Substitutions in a minibinder against the DNA mimic protein DMP19

The target, a bacterial DMP19 C-terminal domain-containing protein: MKTIKENLTVEAIKEMGEEIDLYRLVDPMWWTVNIYGTYEEYLKSADGFTLEQRYLLAIQWYEAEVNNGGHHQFFSNSTGIVWKDALEGFKLFGIDDLYNNLLEVVEFFGGSISFDRDRRCDILSETEEKDEKAFYDFLDKHDRFYYNHEEFDDKLTAYIKNNPEKFVFIGSYETDDD

The starting 64-residue minibinder: MTPEEREKLRKKFFNKFKARLKRLYKVTGRIDKVIELVERLGKMEGFTDEEIEKLIEMAKEMLS

This is the structural model for those sequences.
């Protein structure tokens, strides 16, 4: 257990310039926000952060999971609890192509995905059982769209540079880092 | 384009994506997943195989 003191002021974020340190911006939320319980527990654990910070965290989880095992992994793991924040985050940050791509996957699973992991896994299994080939062909298509998307970081960086006050964190947080 | 200009492009690319590489490694603990991401993004950006190998070494050094 390690305590990190952080001082992400508007000035510190502006000083990052063109190379926004997303890892540093996300790390306080990464260690504080609970994605392993109920949705109510998720929202409560995020109370100390802005909506924009919560969306940024959700997108970081989305990216890590999809880069590792695609949308199937994202929705089947505990990370699926952030699906709505990731979707709304793409829209808020002006990343409309990724918003539409994720929205299509959500609609494929019925338009409102459970925040309960067991129920999410049930829907994934039920959808797969109906037509296994169509299921994986659909997910592969939407994974490939994400993998080939070129302008995501530019739009996210622009949003943060234009709204640095939304990403401020001054305080301490606990980590389980080595 | 000169070798110096190519190196500048590689550093700019790396700095743009290094936070994403770090977070992926934090989630997976797997350097092979990081390498896959560097290869995919590098090909999209138009880097040669030799240049992508240099980007992979930069990522390994960052994560070591």
């Amino acid at each position: 257990m390690k305590t990190i003191k952080e001082n992400l002021t508007v000035e510190a974020i502006k000083e990052m310039g063109e190379e926004i340190d997303l890892y540093r911006l996300v790390d306080p939320m990464w260690w504080t926000v609970n994605i392993y319980g109920t949705y109510e527990e998720y929202l409560k654990s995020a109370d100390g952060f802005t909506l924009e910070q919560r969306y940024l965290l959700a997108i970081q989880w989305y990216e890590a999971e999809v880069n590792n095992g695609g949308h199937h992994q994202f929705f089947s793991n505990s990370t699926g609890i952030v699906w709505k924040d990731a979707l709304e985050g793409f829209k808020l940050f002006g990343i409309d192509d990724l918003y539409n791509n994720l929205l299509e996957v959500v609609e494929f699973f019925g338009g409102s995905i459970s925040f309960d992991r067991d129920r999410r896994c049930d829907i994934l299994s039920e959808t797969e059982e109906k037509d296994e080939k169509a299921f994986y062909d659909f997910l592969d298509k939407h994974d490939r769209f994400y993998y080939n998307h070129e302008e995501f970081d530019d739009k996210l960086t622009a949003y943060i540079k234009n709204n640095p006050e939304k990403f401020v964190f001054i305080g301490s947080y606990e980590t389980d880092d080595d | 384009m000169t070798p110096e200009e190519r190196e500048k492009l590689r550093k700019k690319f790396f700095n743009k994506f290094k936070a994403r590489l770090k977070r992926l490694y934090k989630v997976t603990g797997r350097i092979d997943k990081v390498i896959e991401l560097v290869e995919r993004l590098g090909k999209m950006e138009g880097f040669t195989d030799e240049e992508i190998e240099k980007l992979i070494e930069m990522a390994k050094e960052m994560l070591s």

The site was mostly helical. On the target, it comprised an aromatic patch (Y23, W30, W31, W61), several acidic residues (E19, D27, E63, D153) and a polar flank (N67, N68, Y147, N148). Binder helix 1 lay across the aromatic and acidic parts, and helix 2 met the flank. All structures and changes in binding described here were computed, and none was measured. Each step made one substitution in the baseline, meaning the best design up to that point.

1. M44Y replaced a helix 2 methionine that rested against target N148. Predicted affinity was far lower, and no reliable binding pose emerged. The rigid ring may have fitted poorly where a flexible chain had followed the target's surface.

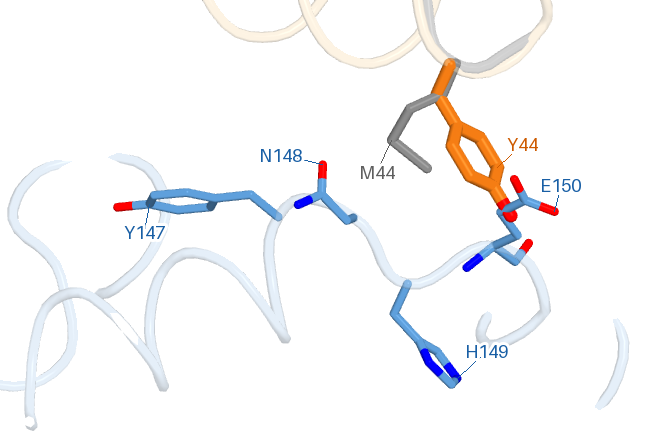
M44Y overlaid on the earlier pose near target Y147, N148 and E150, with the old side chain gray, the new one orange and target residues blue. In every panel, a dashed line is a polar contact in that particular model; the description keeps to bonds found in a majority of the models.

2. K26L changed a helix 1 lysine that lay on target W30 and W31 and formed a salt bridge with D177. The variant was expected to be a stronger binder and became the baseline. Leucine gave up the salt bridge but kept both tryptophans, while binder R23 gained a hydrogen bond to target Q60. A fully nonpolar side chain probably suited these rings better than a charged one.

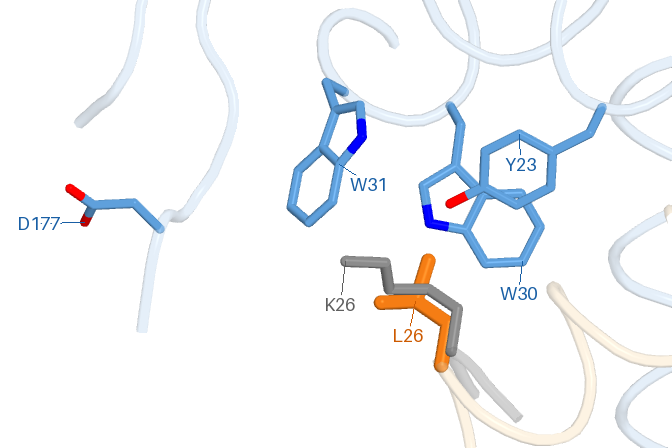
K26L with target Y23, W30, W31 and D177.

3. R40W, in helix 2, removed an arginine that leaned on target Y147 and hydrogen-bonded to its backbone and to N67. This was predicted to be strongly deleterious. The binder could not be placed with confidence, perhaps because the broad indole neither fitted there nor reproduced those bonds.

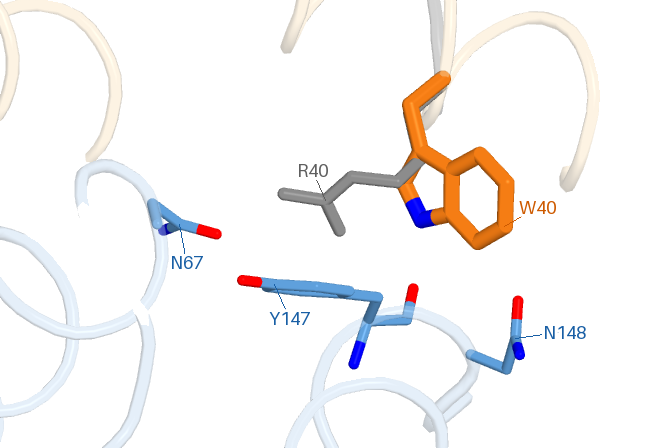
R40W overlaid on the earlier pose beside target N67, Y147 and N148.

4. L37I swapped the helix 2 leucine touching target N67 for its isomer. Predicted affinity fell sharply, leaving no dependable pose. Branching closer to the backbone might have disturbed helix packing, but the contact with N67 did not explain so large an effect.

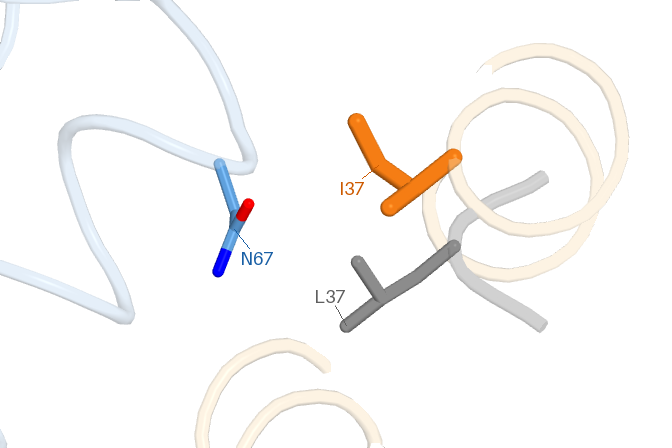
L37I next to target N67.

5. T28L altered the helix 1 threonine that sat against target N68. A much weaker binder was expected, and its position on the target was uncertain. Leucine was plausibly too large or too nonpolar for a spot so close to the asparagine.

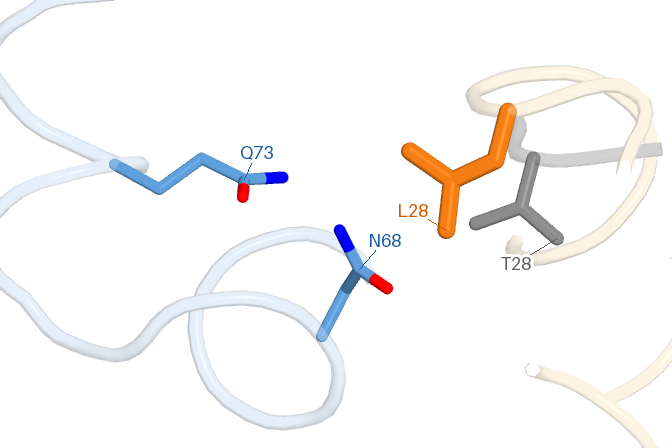
T28L with target N68 and Q73.

6. R23K shortened a helix 1 residue that formed a salt bridge with target D27, hydrogen-bonded to Q60 and the Y23 backbone, and lay against Y23 and W30. Although the charge was preserved, predicted affinity was far lower, with no trustworthy pose. Lysine probably could not reach several partners at once as arginine's flat guanidinium group had.

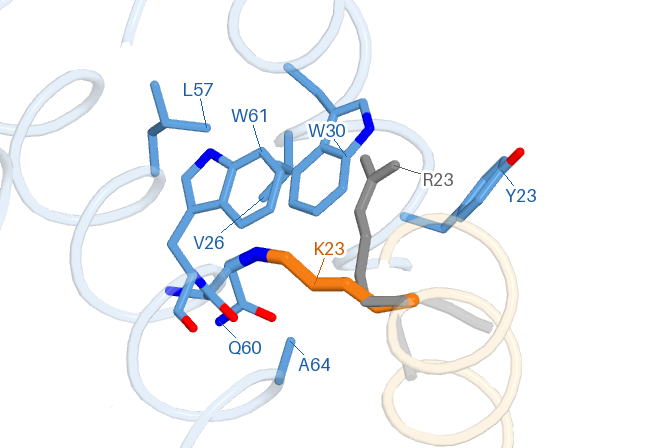
R23K among target Y23, W30, Q60 and W61.

7. A19P put proline in place of a helix 1 alanine tucked against target L22 and Y23. The substitution was predicted to be highly deleterious, and no convincing complex formed. Proline lacks the backbone NH needed for helical hydrogen bonding, so it likely distorted the main binding helix.

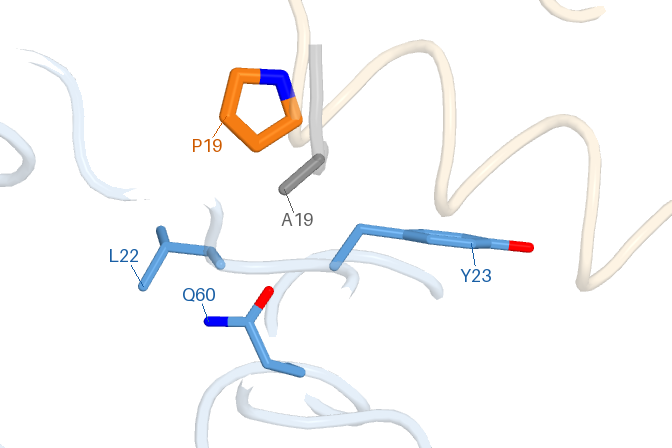
A19P near target L22, Y23 and Q60.

8. V27H exchanged the helix 1 valine nestled among target W30, W61 and A64. The variant was expected to bind far more weakly and had no well-defined pose. A larger, polar ring was presumably a poor match for this hydrophobic recess.

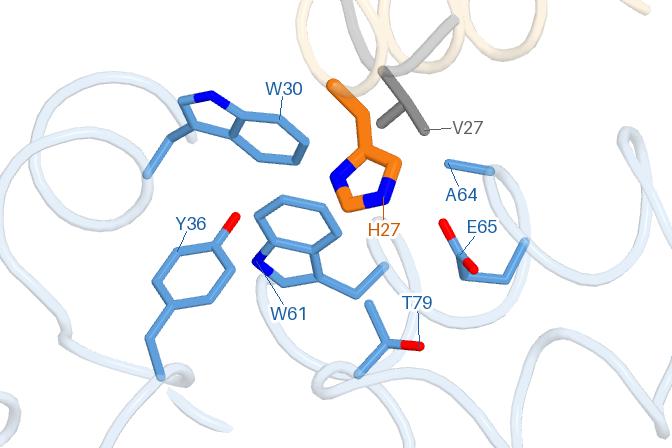
V27H with target W30, W61, A64 and E65.

9. R40I replaced the helix 2 arginine that bonded to target N67 and the Y147 backbone. Predicted affinity was lower. Isoleucine still touched Y147 but made neither hydrogen bond. Further away, binder V27 lost contact with target W61 and A64, and binder R23 lost its bond to target Q60, suggesting that polar anchoring of helix 2 helped seat helix 1.

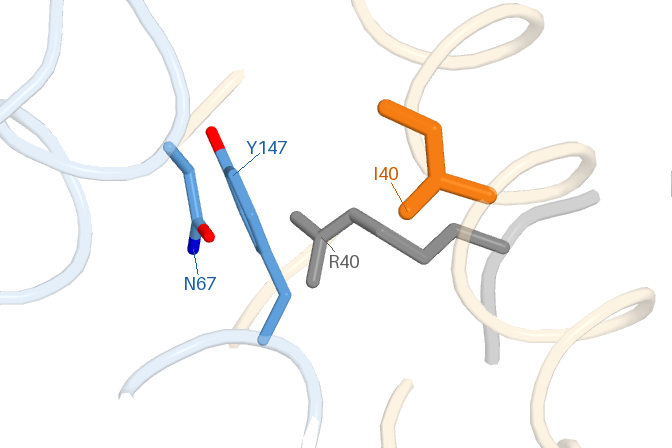
R40I beside target N67 and Y147.

10. R23M placed methionine where the helix 1 arginine had engaged target Y23, D27, W30 and Q60. It was predicted to be severely deleterious, and the binding pose became unreliable. Methionine could mimic the nonpolar stem of arginine but not its salt bridge or hydrogen bond donors, so packing alone seemed insufficient.

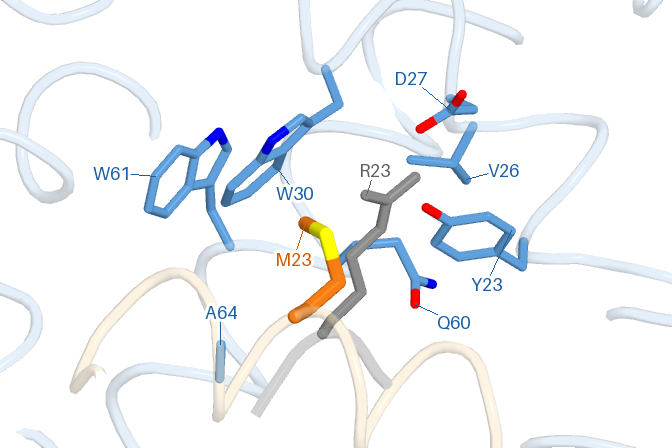
R23M among target Y23, D27, W30 and Q60.

11. R40H introduced histidine at the helix 2 position that contacted target N67 and Y147. Predicted affinity was higher, and the substitution joined K26L in the baseline. Histidine kept the packing and backbone hydrogen bond with Y147 and bonded to target N148 in place of N67, while binder L26 added a contact with target Y23. The compact polar ring may have supplied the bonding that isoleucine lacked without the bulk of tryptophan.

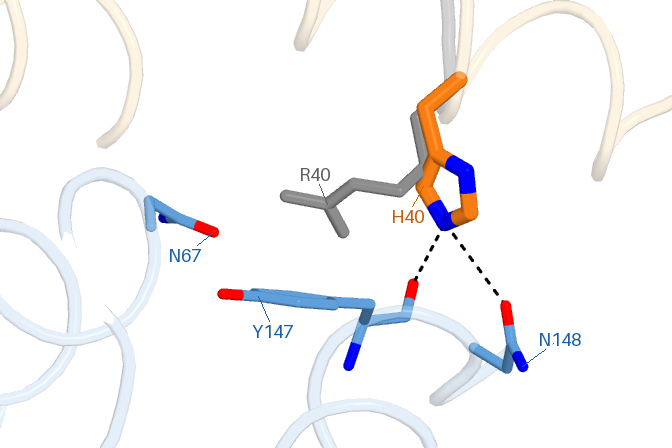
R40H with target N67, Y147 and N148.

12. T28S took a methyl group off the helix 1 residue lying against target N68. This variant was expected to be a stronger binder and was carried forward. Serine only grazed N68, but the neighboring binder V27 now reached it, and binder R23 gained another hydrogen bond to target Y23. Taken with T28L, this suggested that a smaller side chain let the helix settle more snugly.

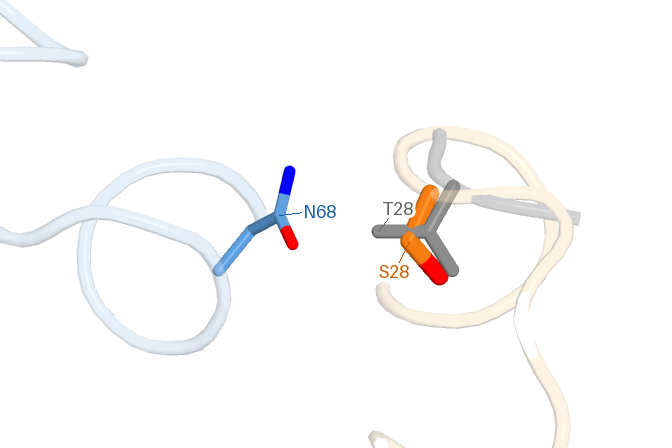
T28S next to target N68.

13. R23Y substituted tyrosine for the helix 1 arginine that linked target Y23, D27, W30 and Q60. Predicted affinity dropped steeply. The binder shifted, the tyrosine found no consistent partner, and binder N15 and K33 lost contacts with target E19 and N68, respectively. Even beside aromatic residues, a neutral ring apparently could not stand in for the arginine's polar network.

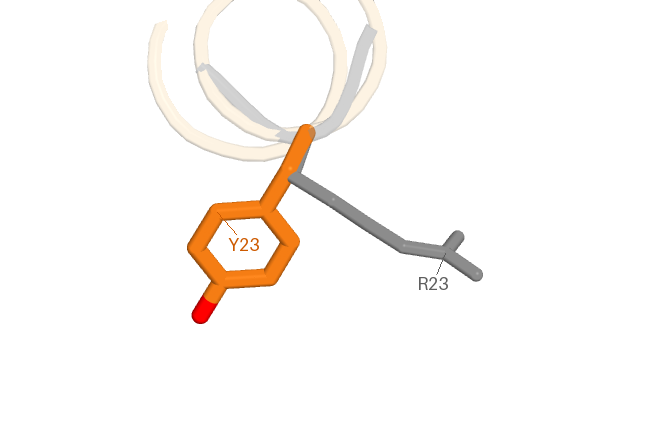
R23Y with the earlier binder overlaid on the new pose and no target residue near enough to draw.

14. R20K changed a helix 1 arginine that paired with target E63 and D153 and pressed against E63 and F152. The effect was predicted to be neutral, so the baseline kept arginine. Lysine retained both salt bridges without the packing, which implied that positive charge was the main requirement here, unlike at binder position 23.

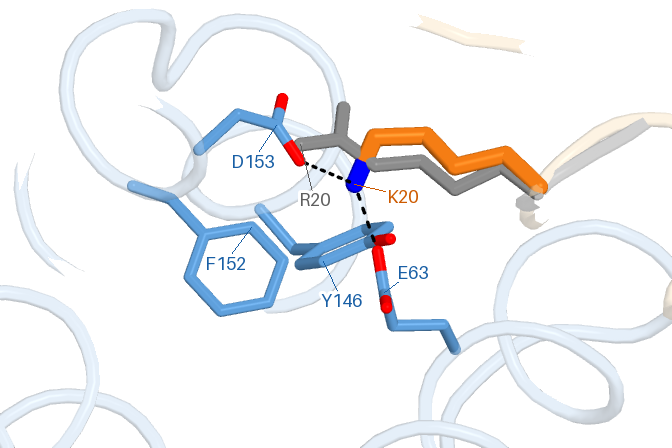
R20K with target E63, Y146, F152 and D153.

15. H40R restored arginine in helix 2, where histidine had bonded to target N148 and the Y147 backbone. Predicted affinity was about the same, and histidine stayed. Arginine held on to Y147 and bonded to target N67 again. The contacts did not explain why reversing step 11 cost so little; the binder now carried S28, so histidine's advantage may have depended on context.

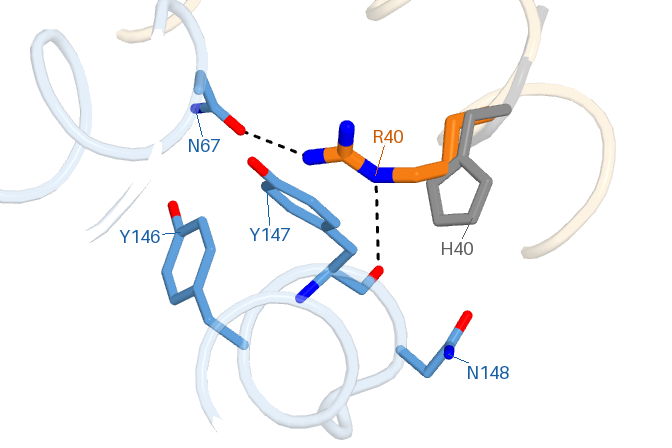
H40R beside target N67, Y146, Y147 and N148.

16. F17E put glutamate at a helix 1 phenylalanine that only brushed target D153. The result was expected to be a far weaker binder, with no credible pose. So marginal a contact could hardly account for that. Phenylalanine may have supported the binder's own fold, or the new charge may have been repelled by the acidic surface.

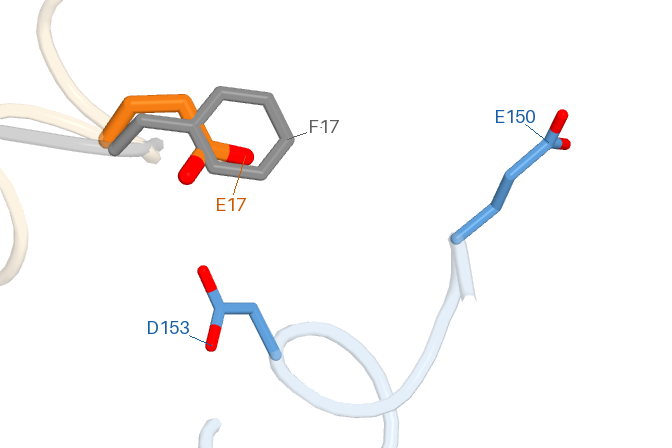
F17E overlaid on the earlier pose near target E150 and D153.

17. V27F enlarged the helix 1 valine surrounded by target W30, W61, A64 and N68. This was predicted to be strongly deleterious, and the complex was poorly defined. Since a nonpolar ring fared as badly as histidine had, limited room was the likeliest shared cause.

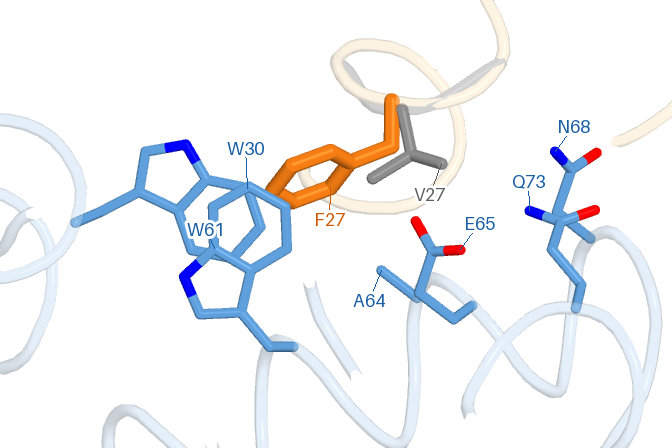
V27F overlaid on the earlier pose among target W30, W61, A64 and N68.

18. N15R replaced a helix 1 asparagine that touched and hydrogen-bonded to target E19. Predicted affinity was essentially unchanged, and the substitution was not kept. Arginine formed a salt bridge with E19, but binder K33 and H40 lost hydrogen bonds to target N68 and N148. The gains and losses may simply have cancelled.

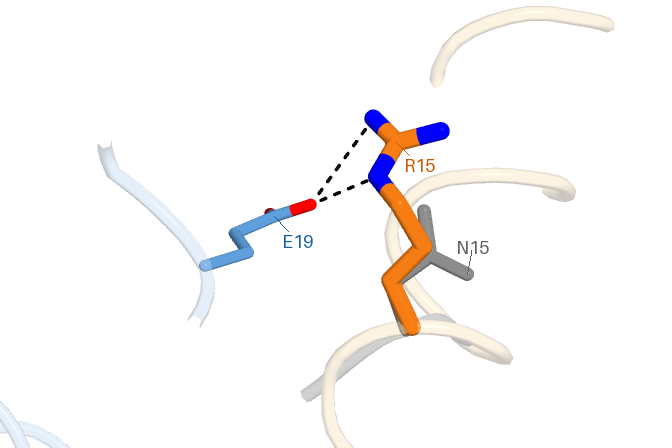
N15R next to target E19.

The best design overall came from step 12, carried K26L, T28S and R40H, and was expected to be a far stronger binder than the start, with a confidently modelled interface. Its sequence: MTPEEREKLRKKFFNKFKARLKRLYLVSGRIDKVIELVEHLGKMEGFTDEEIEKLIEMAKEMLS

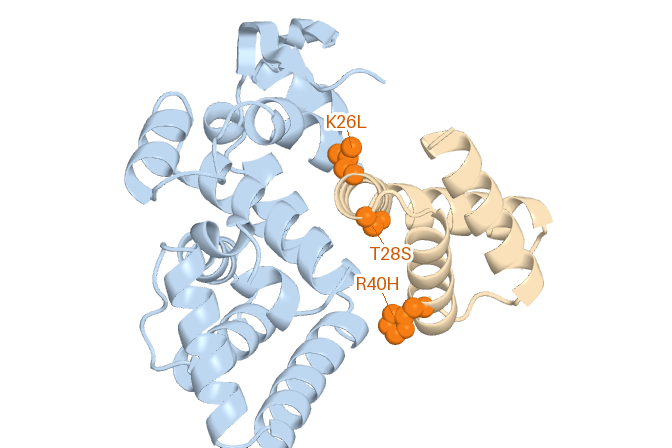
The final complex, with the target pale blue, the binder pale orange and the side chains that differ from the start as orange spheres.

For this target, the predictions favored an interface centered on binder helix 1. Position 23 needed arginine to join target Y23, D27, W30 and Q60, whereas either arginine or lysine at binder position 20 served target E63 and D153. The target's tryptophans were best met by leucine at binder position 26 and a compact valine at 27, with a small serine alongside at 28. Position 15 accepted asparagine or arginine. On helix 2, the predictions favored histidine or arginine at position 40, each able to hydrogen-bond to the backbone of target Y147. They disfavored rings at binder position 27, leucine at 28, tryptophan or isoleucine at 40, tyrosine at 44, proline at 19, glutamate at 17, and even the seemingly mild R23K and L37I.